The starting design was a 126-residue nanobody directed against a DUF1508 domain-containing protein from Sphingomonadales. Its CDR2 and CDR3 loops lay across the target's strands, while CDR1 met the end of a helix and the loop beyond it. All structures and binding outcomes described here were computed, and none was measured in an assay.

Target sequence: MASNGPVKPFLIQKDDNGNFRLTVRTTRYNSIGYPIVSSKLQDEVFETQSAAKSFARKNFNAEAGEYATK

Starting nanobody: EVQLLESGGGLVQAGDSLRLSCAASGRTSRIAAVGWFRQAPGKEREFVAAIELLFGSTYYADSVKGRFTISRDNAKNTVYLQMNSLKPEDTAIYYCAAILLNRPYDLGIPGDYAYWGQGTQVTVSS

Predicted structure:
């Protein structure tokens, strides 16, 4: 069974300290057609959601609609 | 936009090695994966190998496992295909292609690749 299905590539979440973090996610299909999601938390820590989005635009050419909070 | 340029093709004898290069330029930061495909005359384009750039994972068609190695040089925005123990059946035009970081993909499906190079000819004589 597919565990999560397709997700948006740029996850922005608030951490326990009130800062924002960016996780980059990709979805690949395996040989039997199930989606496999891989995630890489970026090292950077952001004071605002806007700063995290700016980082994603600069470093990954993120586009509107490609962000998620969950 | 991304531009991809293959190089390193040529005419070699069976048992020889070649290294293909795929140089990426333009807005390369969105590239999630680079794949190599090949097409012999009268045949469909077939998957050869791929590398997921964010994670470093590599994938190979069964026909090339153990003989071909895909790798990358992030400083040069270049992906390589080292082809050892070449056989006449490896003769084809080799294309590199790129998948963007915006939707789910299957590394073996040409239609999931957004950008393609123009190809480089590899000919292996017996």
């Amino acid at each position: 069974m597919a565990s999560n299905g397709p997700v948006k590539p740029f996850l922005i979440q608030k951490d326990d300290n009130g800062n924002f973090r960016l996780t980059v996610r990709t979805t690949r299909y395996n040989s039997i057609g199930y989606p496999i999601v891989s995630s890489k938390l970026q090292d950077e820590v952001f004071e605002t959601q806007s700063a995290a989005k700016s980082f994603a635009r600069k470093n990954f050419n993120a586009e509107a609609g490609e962000y998620a909070t969950k | 936009e991304v531009q991809l340029l293959e190089s390193g093709g040529g005419l070699v004898q069976a048992g020889d090695s070649l290294r293909l290069s795929c140089a990426a330029s333009g807005r390369t930061s969105r590239i999630a994966a680079v794949g190599w495909f090949r097409q012999a005359p009268g045949k469909e384009r077939e998957f050869v190998a791929a590398i997921e750039l964010l994670f470093g994972s590599t994938y190979y068609a069964d026909s090339v496992k153990g003989r071909f190695t895909i790798s990358r040089d992030n400083a040069k925005n270049t992906v390589y295909l080292q082809m050892n123990s070449l056989k006449p059946e490896d003769t084809a035009i080799y294309y590199c292609a790129a998948i963007l970081l915006n939707r789910p993909y299957d590394l073996g499906i040409p239609g999931d690749y957004a950008y393609w190079g123009q190809g480089t000819q590899v000919t292996v004589s017996s």

Residues are numbered sequentially along each chain, without an antibody numbering scheme. In CDR1, binder S29 and R30 hydrogen-bonded to target N61, and R30 formed a salt bridge with target E66. In CDR2, binder L54 touched target V24, binder F55 covered target T26 and S38 to K40, and binder Y59 hydrogen-bonded to target R28. In CDR3, binder Y105 paired its backbone with those of target T27 and Y29, flanked by contacts from binder P104 and L107.

## Mutant 1: R30S and R103K

R30S shortened the arginine that engaged target N61 and E66, and R103K replaced one that grazed target T27. The sequence containing both was predicted to bind more tightly and became the running best. Binder S30 and L101 now touched target F60, while K103 stayed peripheral. The salt bridge and the hydrogen bonds from positions 29 and 30 were lost. Contact with the aromatic ring may have compensated, but neither substitution could be credited alone.

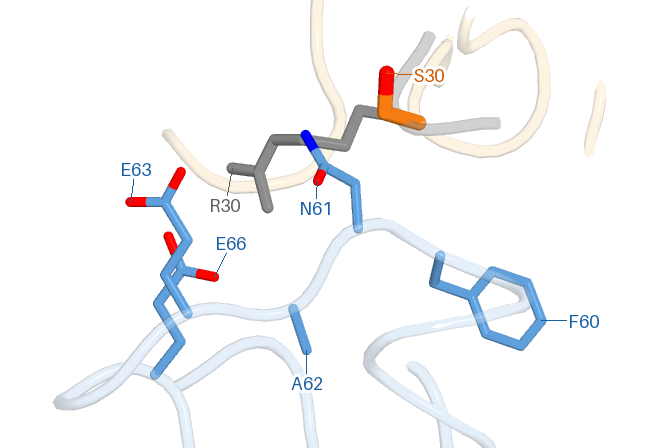
R30S beside target F60, N61, A62, E63 and E66, with the old side chain gray, the new one orange and target residues blue. Each close-up shows one of several predicted models, with close polar atoms joined by dashes; a bond that most other predictions lack is treated as absent in the text.

## Mutant 2: S29G

S29G removed a side chain that by then rested against target N59. The takeaway was that predicted binding improved greatly, and the glycine was carried forward. It only brushed target N59, F60 and N61, so added contact did not explain the gain. Glycine permits backbone angles and close approaches that other residues resist, which may have let CDR1 settle at the helix end.

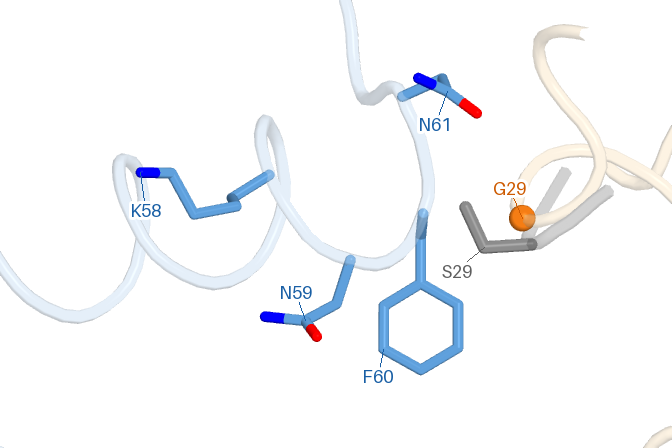
S29G beside target K58, N59, F60 and N61.

## Mutant 3: F55R and Y105R

Two aromatic residues became arginines. Binder F55 had covered target T26, S38 and S39, while Y105 had lain against target T26 and R28 and supplied the backbone pairing. For this variant, the predicted strength of binding shrank sharply, and it was discarded. No reliable bound arrangement emerged. Replacing rings with positive charges near target R28 and K40 plausibly cost packing and added repulsion.

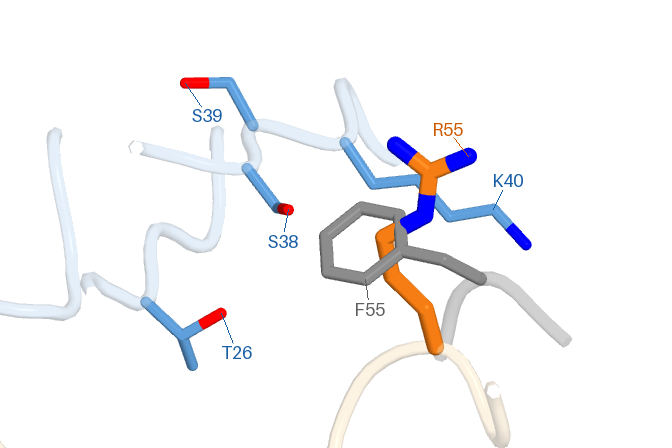
F55R beside target T26, S38, S39 and K40.

## Mutant 4: T28V and P104R

Binder T28 had skimmed target N61, whereas P104 had nestled among target P6, T27 and Y29. Computed binding with T28V and P104R worsened greatly, and the running best stood. The mutant could not be placed with confidence. Losing the compact, rigid proline seemed the likelier cause, although the substitutions were not separated.

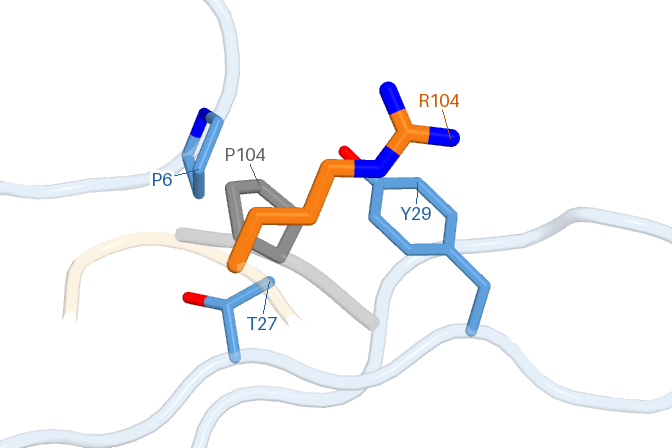
P104R beside target P6, T27 and Y29.

## Mutant 5: G29S, A32L and P104G

G29S restored serine near target N59 to N61, A32L enlarged a residue that grazed target T26, and P104G removed the ring beside target P6, T27 and Y29. For this binder, the combination greatly hindered predicted binding and was dropped. The nanobody shifted, leaving S29 and G104 with faint contacts and L32 with no steady one. Binder R27 lost contact with target N61, binder L101 with target F10, and binder E52 its salt bridge to target R28. Altered flexibility in both loops may have unseated them.

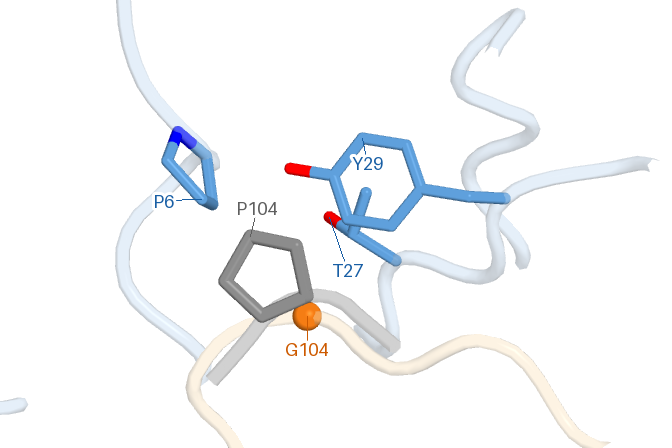
P104G beside target P6, T27 and Y29.

## Mutant 6: G29E

G29E placed an acidic side chain where glycine had lightly touched target N59, F60 and N61. This sequence was predicted to bind far more loosely, so glycine stayed. The glutamate leaned on target N59, but binder R27 lost its packing against target N61. This single substitution suggested that a side chain here could gain a local contact while displacing the surrounding loop.

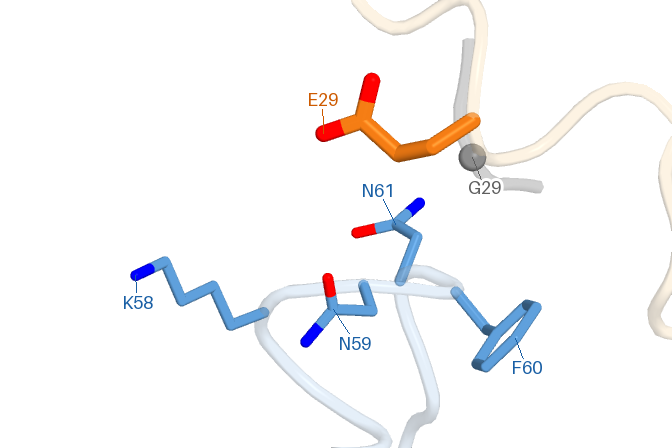
G29E beside target K58, N59, F60 and N61.

## Mutant 7: D106N and I109K

D106N neutralized a residue at the edge of target Y29, and I109K charged one with no stable target contact. Here, predicted binding held roughly steady, and the pair was not adopted. Both positions remained peripheral. A hydrogen bond appeared between binder N102 and target E66 without evident benefit.

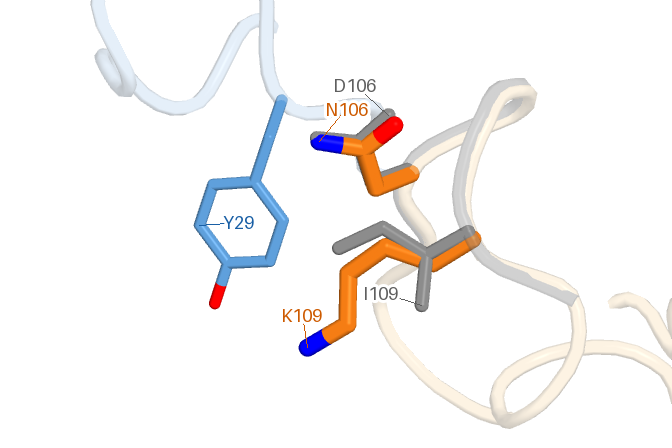
D106N and I109K, shown with target Y29.

## Mutant 8: S30R and D106N

S30R returned arginine where serine touched target N61 and bonded to it through the backbone, and D106N again altered the residue grazing target Y29. For this variant, the computed strength of binding grew, making it the running best. Binder R30 hydrogen-bonded to the backbone of target N61 and formed salt bridges with target E63 and E66. Binder N106 made only light contacts, and P104 drew away from target P6. Charge pairing was the likely benefit. Arginine had been removed in mutant 1, so its value may have depended on context, perhaps the neighboring glycine.

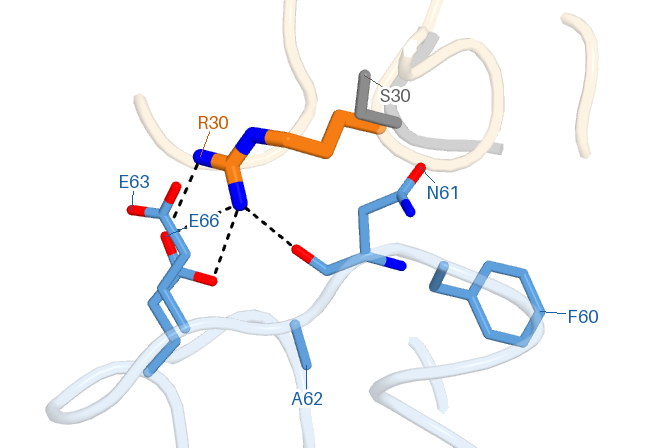
S30R beside target F60, N61, A62, E63 and E66.

## Mutant 9: K103R

K103R restored the original residue at a position that scarcely reached target T27. The substitution was essentially neutral for predicted binding, and lysine stayed. Arginine made the same marginal contact, suggesting that either basic residue served.

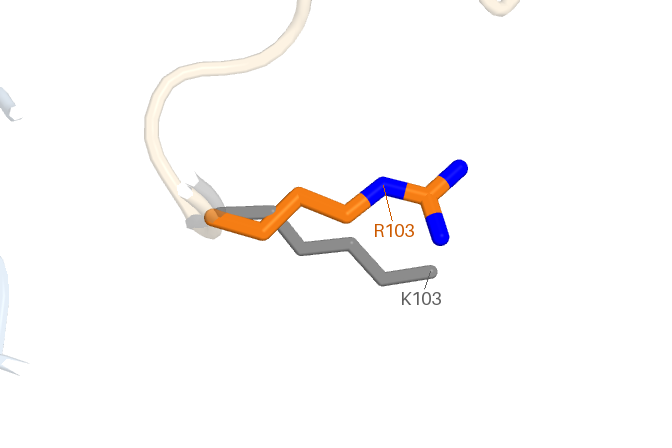
K103R, with no target residue close enough to be drawn.

## Mutant 10: I109K

I109K was next tried alone, replacing an isoleucine without a lasting target contact. Modelled binding held about level, and the running best was unchanged. Lysine also found no partner on the target, which probably explained the tolerance.

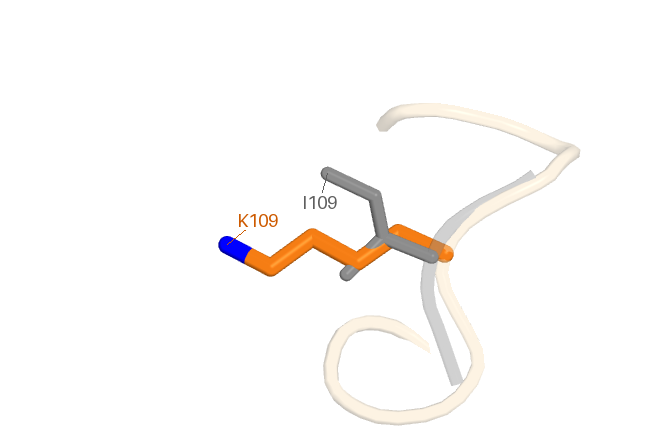
I109K, with no target residue near enough to be shown.

## Mutant 11: R30Y, L54S and Y59E

These substitutions replaced the arginine paired with target E63 and E66, the leucine against target V24 and K40, and the tyrosine bonded to target R28. The resulting sequence was predicted to bind far more loosely and was set aside. Binder Y30 touched target F60 and N61 but could form no salt bridges, while S54 and E59 barely reached the target. Binder R27 also lost its hold on target N61 and E63. The losses probably added up, and placing an acid near target R28 did not rescue them.

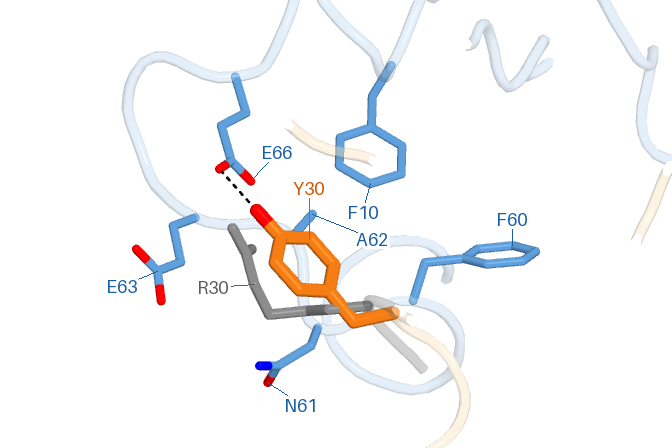
R30Y beside target F10, F60, N61, A62, E63 and E66.

## Mutant 12: R27T and Y59F

Binder R27 had bonded to the backbone of target N61 and paired with target E63, while Y59 had both touched and hydrogen-bonded to target R28. The takeaway for R27T and Y59F was that predicted binding changed little, and neither was kept. The threonine still touched target N61 and the phenylalanine target R28, but the polar bonds were gone. Packing may have mattered more than those bonds at these positions.

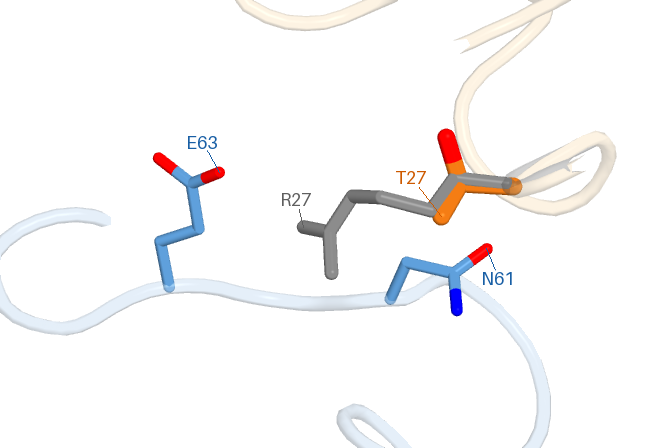
R27T beside target N61 and E63.

## Mutant 13: L54F, Y105F and L107N

Binder L54 had contacted target V24 and K40, Y105 had run along target T26 to Y29, and L107 had rested on target R28. For the variant with L54F, Y105F and L107N, predicted binding strength fell steeply, and it was rejected. Binder F54 touched target V24, T26 and F60 but no longer K40. Binder F105 preserved the backbone pairing, while N107 hardly reached target R28. A poor fit of the larger ring at position 54 was possible, but the contacts identified no single cause.

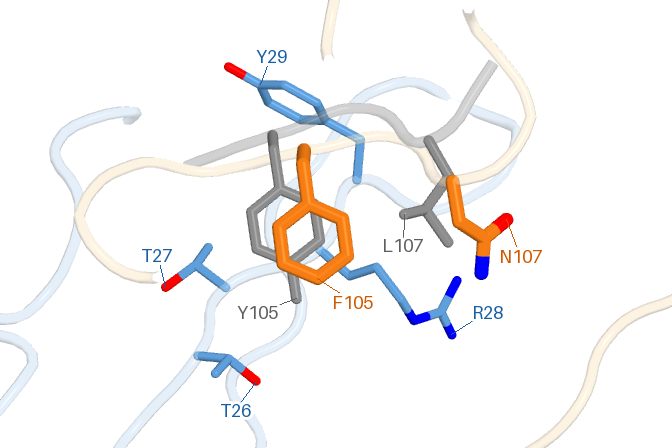
Y105F and L107N beside target T26, T27, R28 and Y29.

## Mutant 14: F55L, L107I and I109K

F55L reduced the side chain covering target T26 and S38 to K40, L107I reshaped the one on target R28, and I109K changed a residue off the interface. Predicted binding with all three improved, giving a new running best. Binder L55 retained target S38 and K40, while I107 and K109 had no steady contacts. Binder L54 spread onto target S38 and S39 but lost its backbone bond to target K40, and binder Y105 traded packing on target T26 for T27. Since I109K alone had been neutral, the gain probably came from repacking around position 55 or 107.

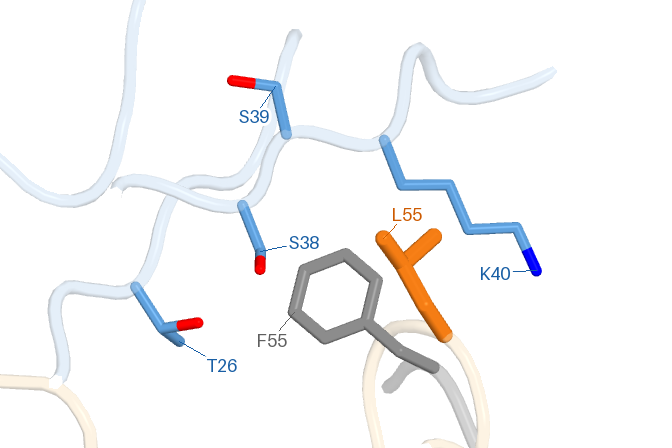
F55L beside target T26, S38, S39 and K40.

## Mutant 15: G29Y

G29Y replaced the glycine, whose backbone now hydrogen-bonded to target N61. For this binder, the substitution severely hindered computed binding and was not kept. The tyrosine lay against target N59 and F60, but both position 29 and binder R27 lost their hydrogen bonds to target N61. The ring probably held the loop away from that residue.

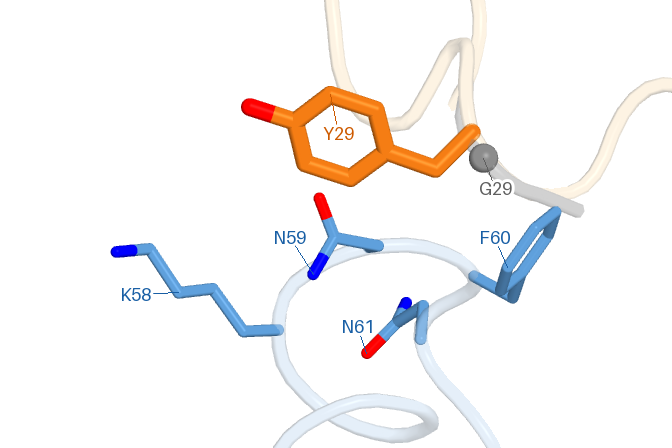
G29Y beside target K58, N59, F60 and N61.

## Mutant 16: R27Y and G29F

Aromatic rings replaced binder R27 and G29, both bonded to target N61, with R27 also paired to target E63. This sequence was predicted to bind much more loosely, and the running best stood. Binder F29 met target N59 and F60, Y27 merely grazed target N61, and R30 lost its salt bridge to target E63. The resemblance to G29Y suggested that bulk at position 29 could account for the decline.

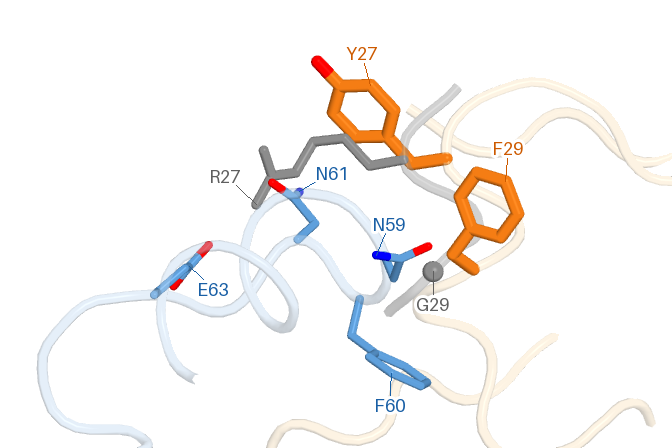
G29F and R27Y beside target N59, F60, N61 and E63.

## Mutant 17: G29D and E52D

G29D put a short acid at the position bonded to target N61, and E52D shortened one that lightly touched target R28. For this variant, modelled binding strength shrank greatly, and neither substitution was retained. No dependable complex was predicted, so new contacts could not be assigned. The result fitted a preference for glycine, although E52D may have contributed.

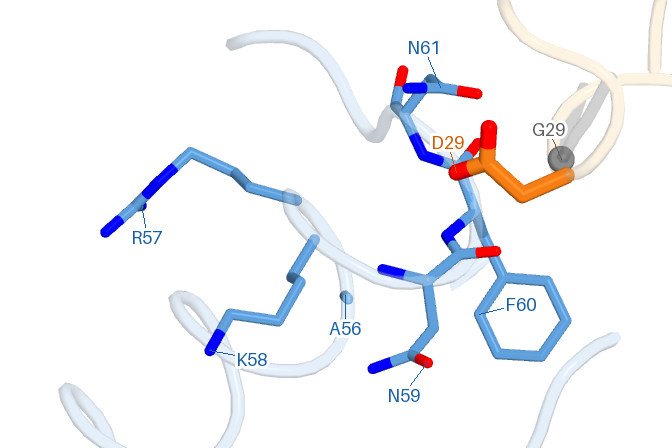
G29D, with the variant laid onto the earlier design's pose, beside target A56, R57, K58, N59, F60 and N61.

## Mutant 18: L55F and Y59N

L55F restored a ring where leucine touched target S38 and K40, and Y59N removed the ring against target R28. Predicted binding with the pair worsened, and it was dropped. The asparagine kept a hydrogen bond to target R28 but lost the packing, although binder E52 gained a salt bridge there and I107 a contact. Binder F55 reached target S39, while L54 withdrew from target S38 and S39. Either the missing ring at position 59 or the displacement of L54 could have been responsible.

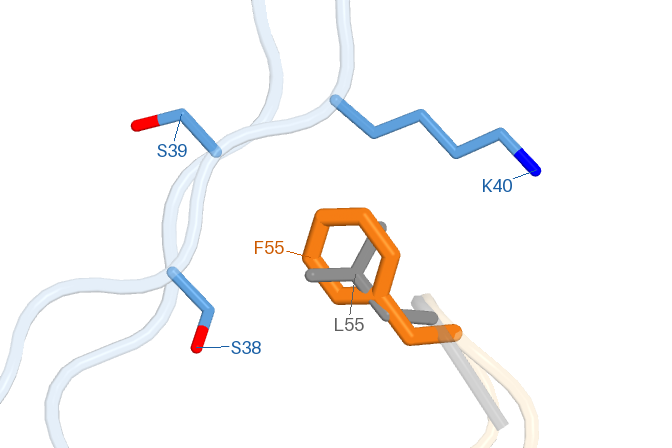
L55F beside target S38, S39 and K40.

## The final design

The best design overall was mutant 14: EVQLLESGGGLVQAGDSLRLSCAASGRTGRIAAVGWFRQAPGKEREFVAAIELLLGSTYYADSVKGRFTISRDNAKNTVYLQMNSLKPEDTAIYYCAAILLNKPYNIGKPGDYAYWGQGTQVTVSS

It differed from the start by S29G, F55L, R103K, D106N, L107I and I109K, with R30 removed and later restored. Its predicted binding was far better than that of the starting nanobody, and its interface was modelled with confidence.

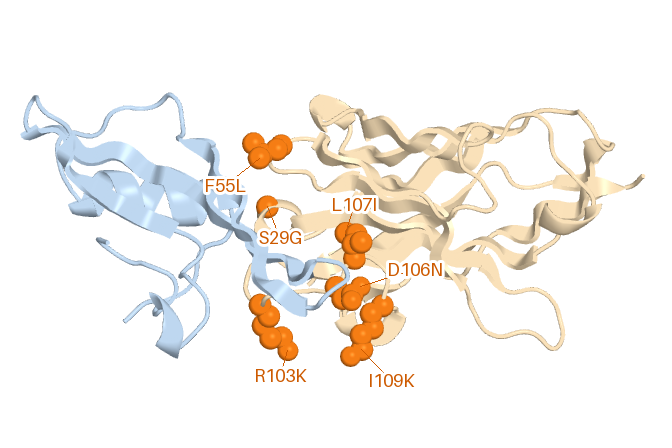
The whole final complex, with the target pale blue, the binder pale orange and the side chains that differ from the start as orange spheres.

## What the predictions favored

In CDR1, the predictions favored glycine at position 29, with its backbone close to target N61. This was the clearest preference: introducing glycine alone helped greatly, and every mutant that replaced it fared far worse. Beside it, they favored arginine at position 30, facing target E63 and E66. Binder R27 also reached this acidic loop, but its salt bridge appeared dispensable.

Across the strands, the favored design placed leucines at binder positions 54 and 55 over target V24 and S38 to K40, and an aromatic ring at position 59 against target R28. In CDR3, L101 met target P9 and F10, P104 fitted among target P6, T27 and Y29, and Y105 paired its backbone with the target strand. These preferences were less certain, since they rested on combined substitutions or, for L101, on contacts alone. Binder position 103 accepted lysine or arginine, and position 109 isoleucine or lysine.

The predictions argued against adding a side chain at binder position 29, replacing P104, or putting charged or small polar residues in place of the hydrophobic and aromatic ones covering the strands. Above all, they disfavored a new local contact gained at the expense of CDR1's fit against target N61.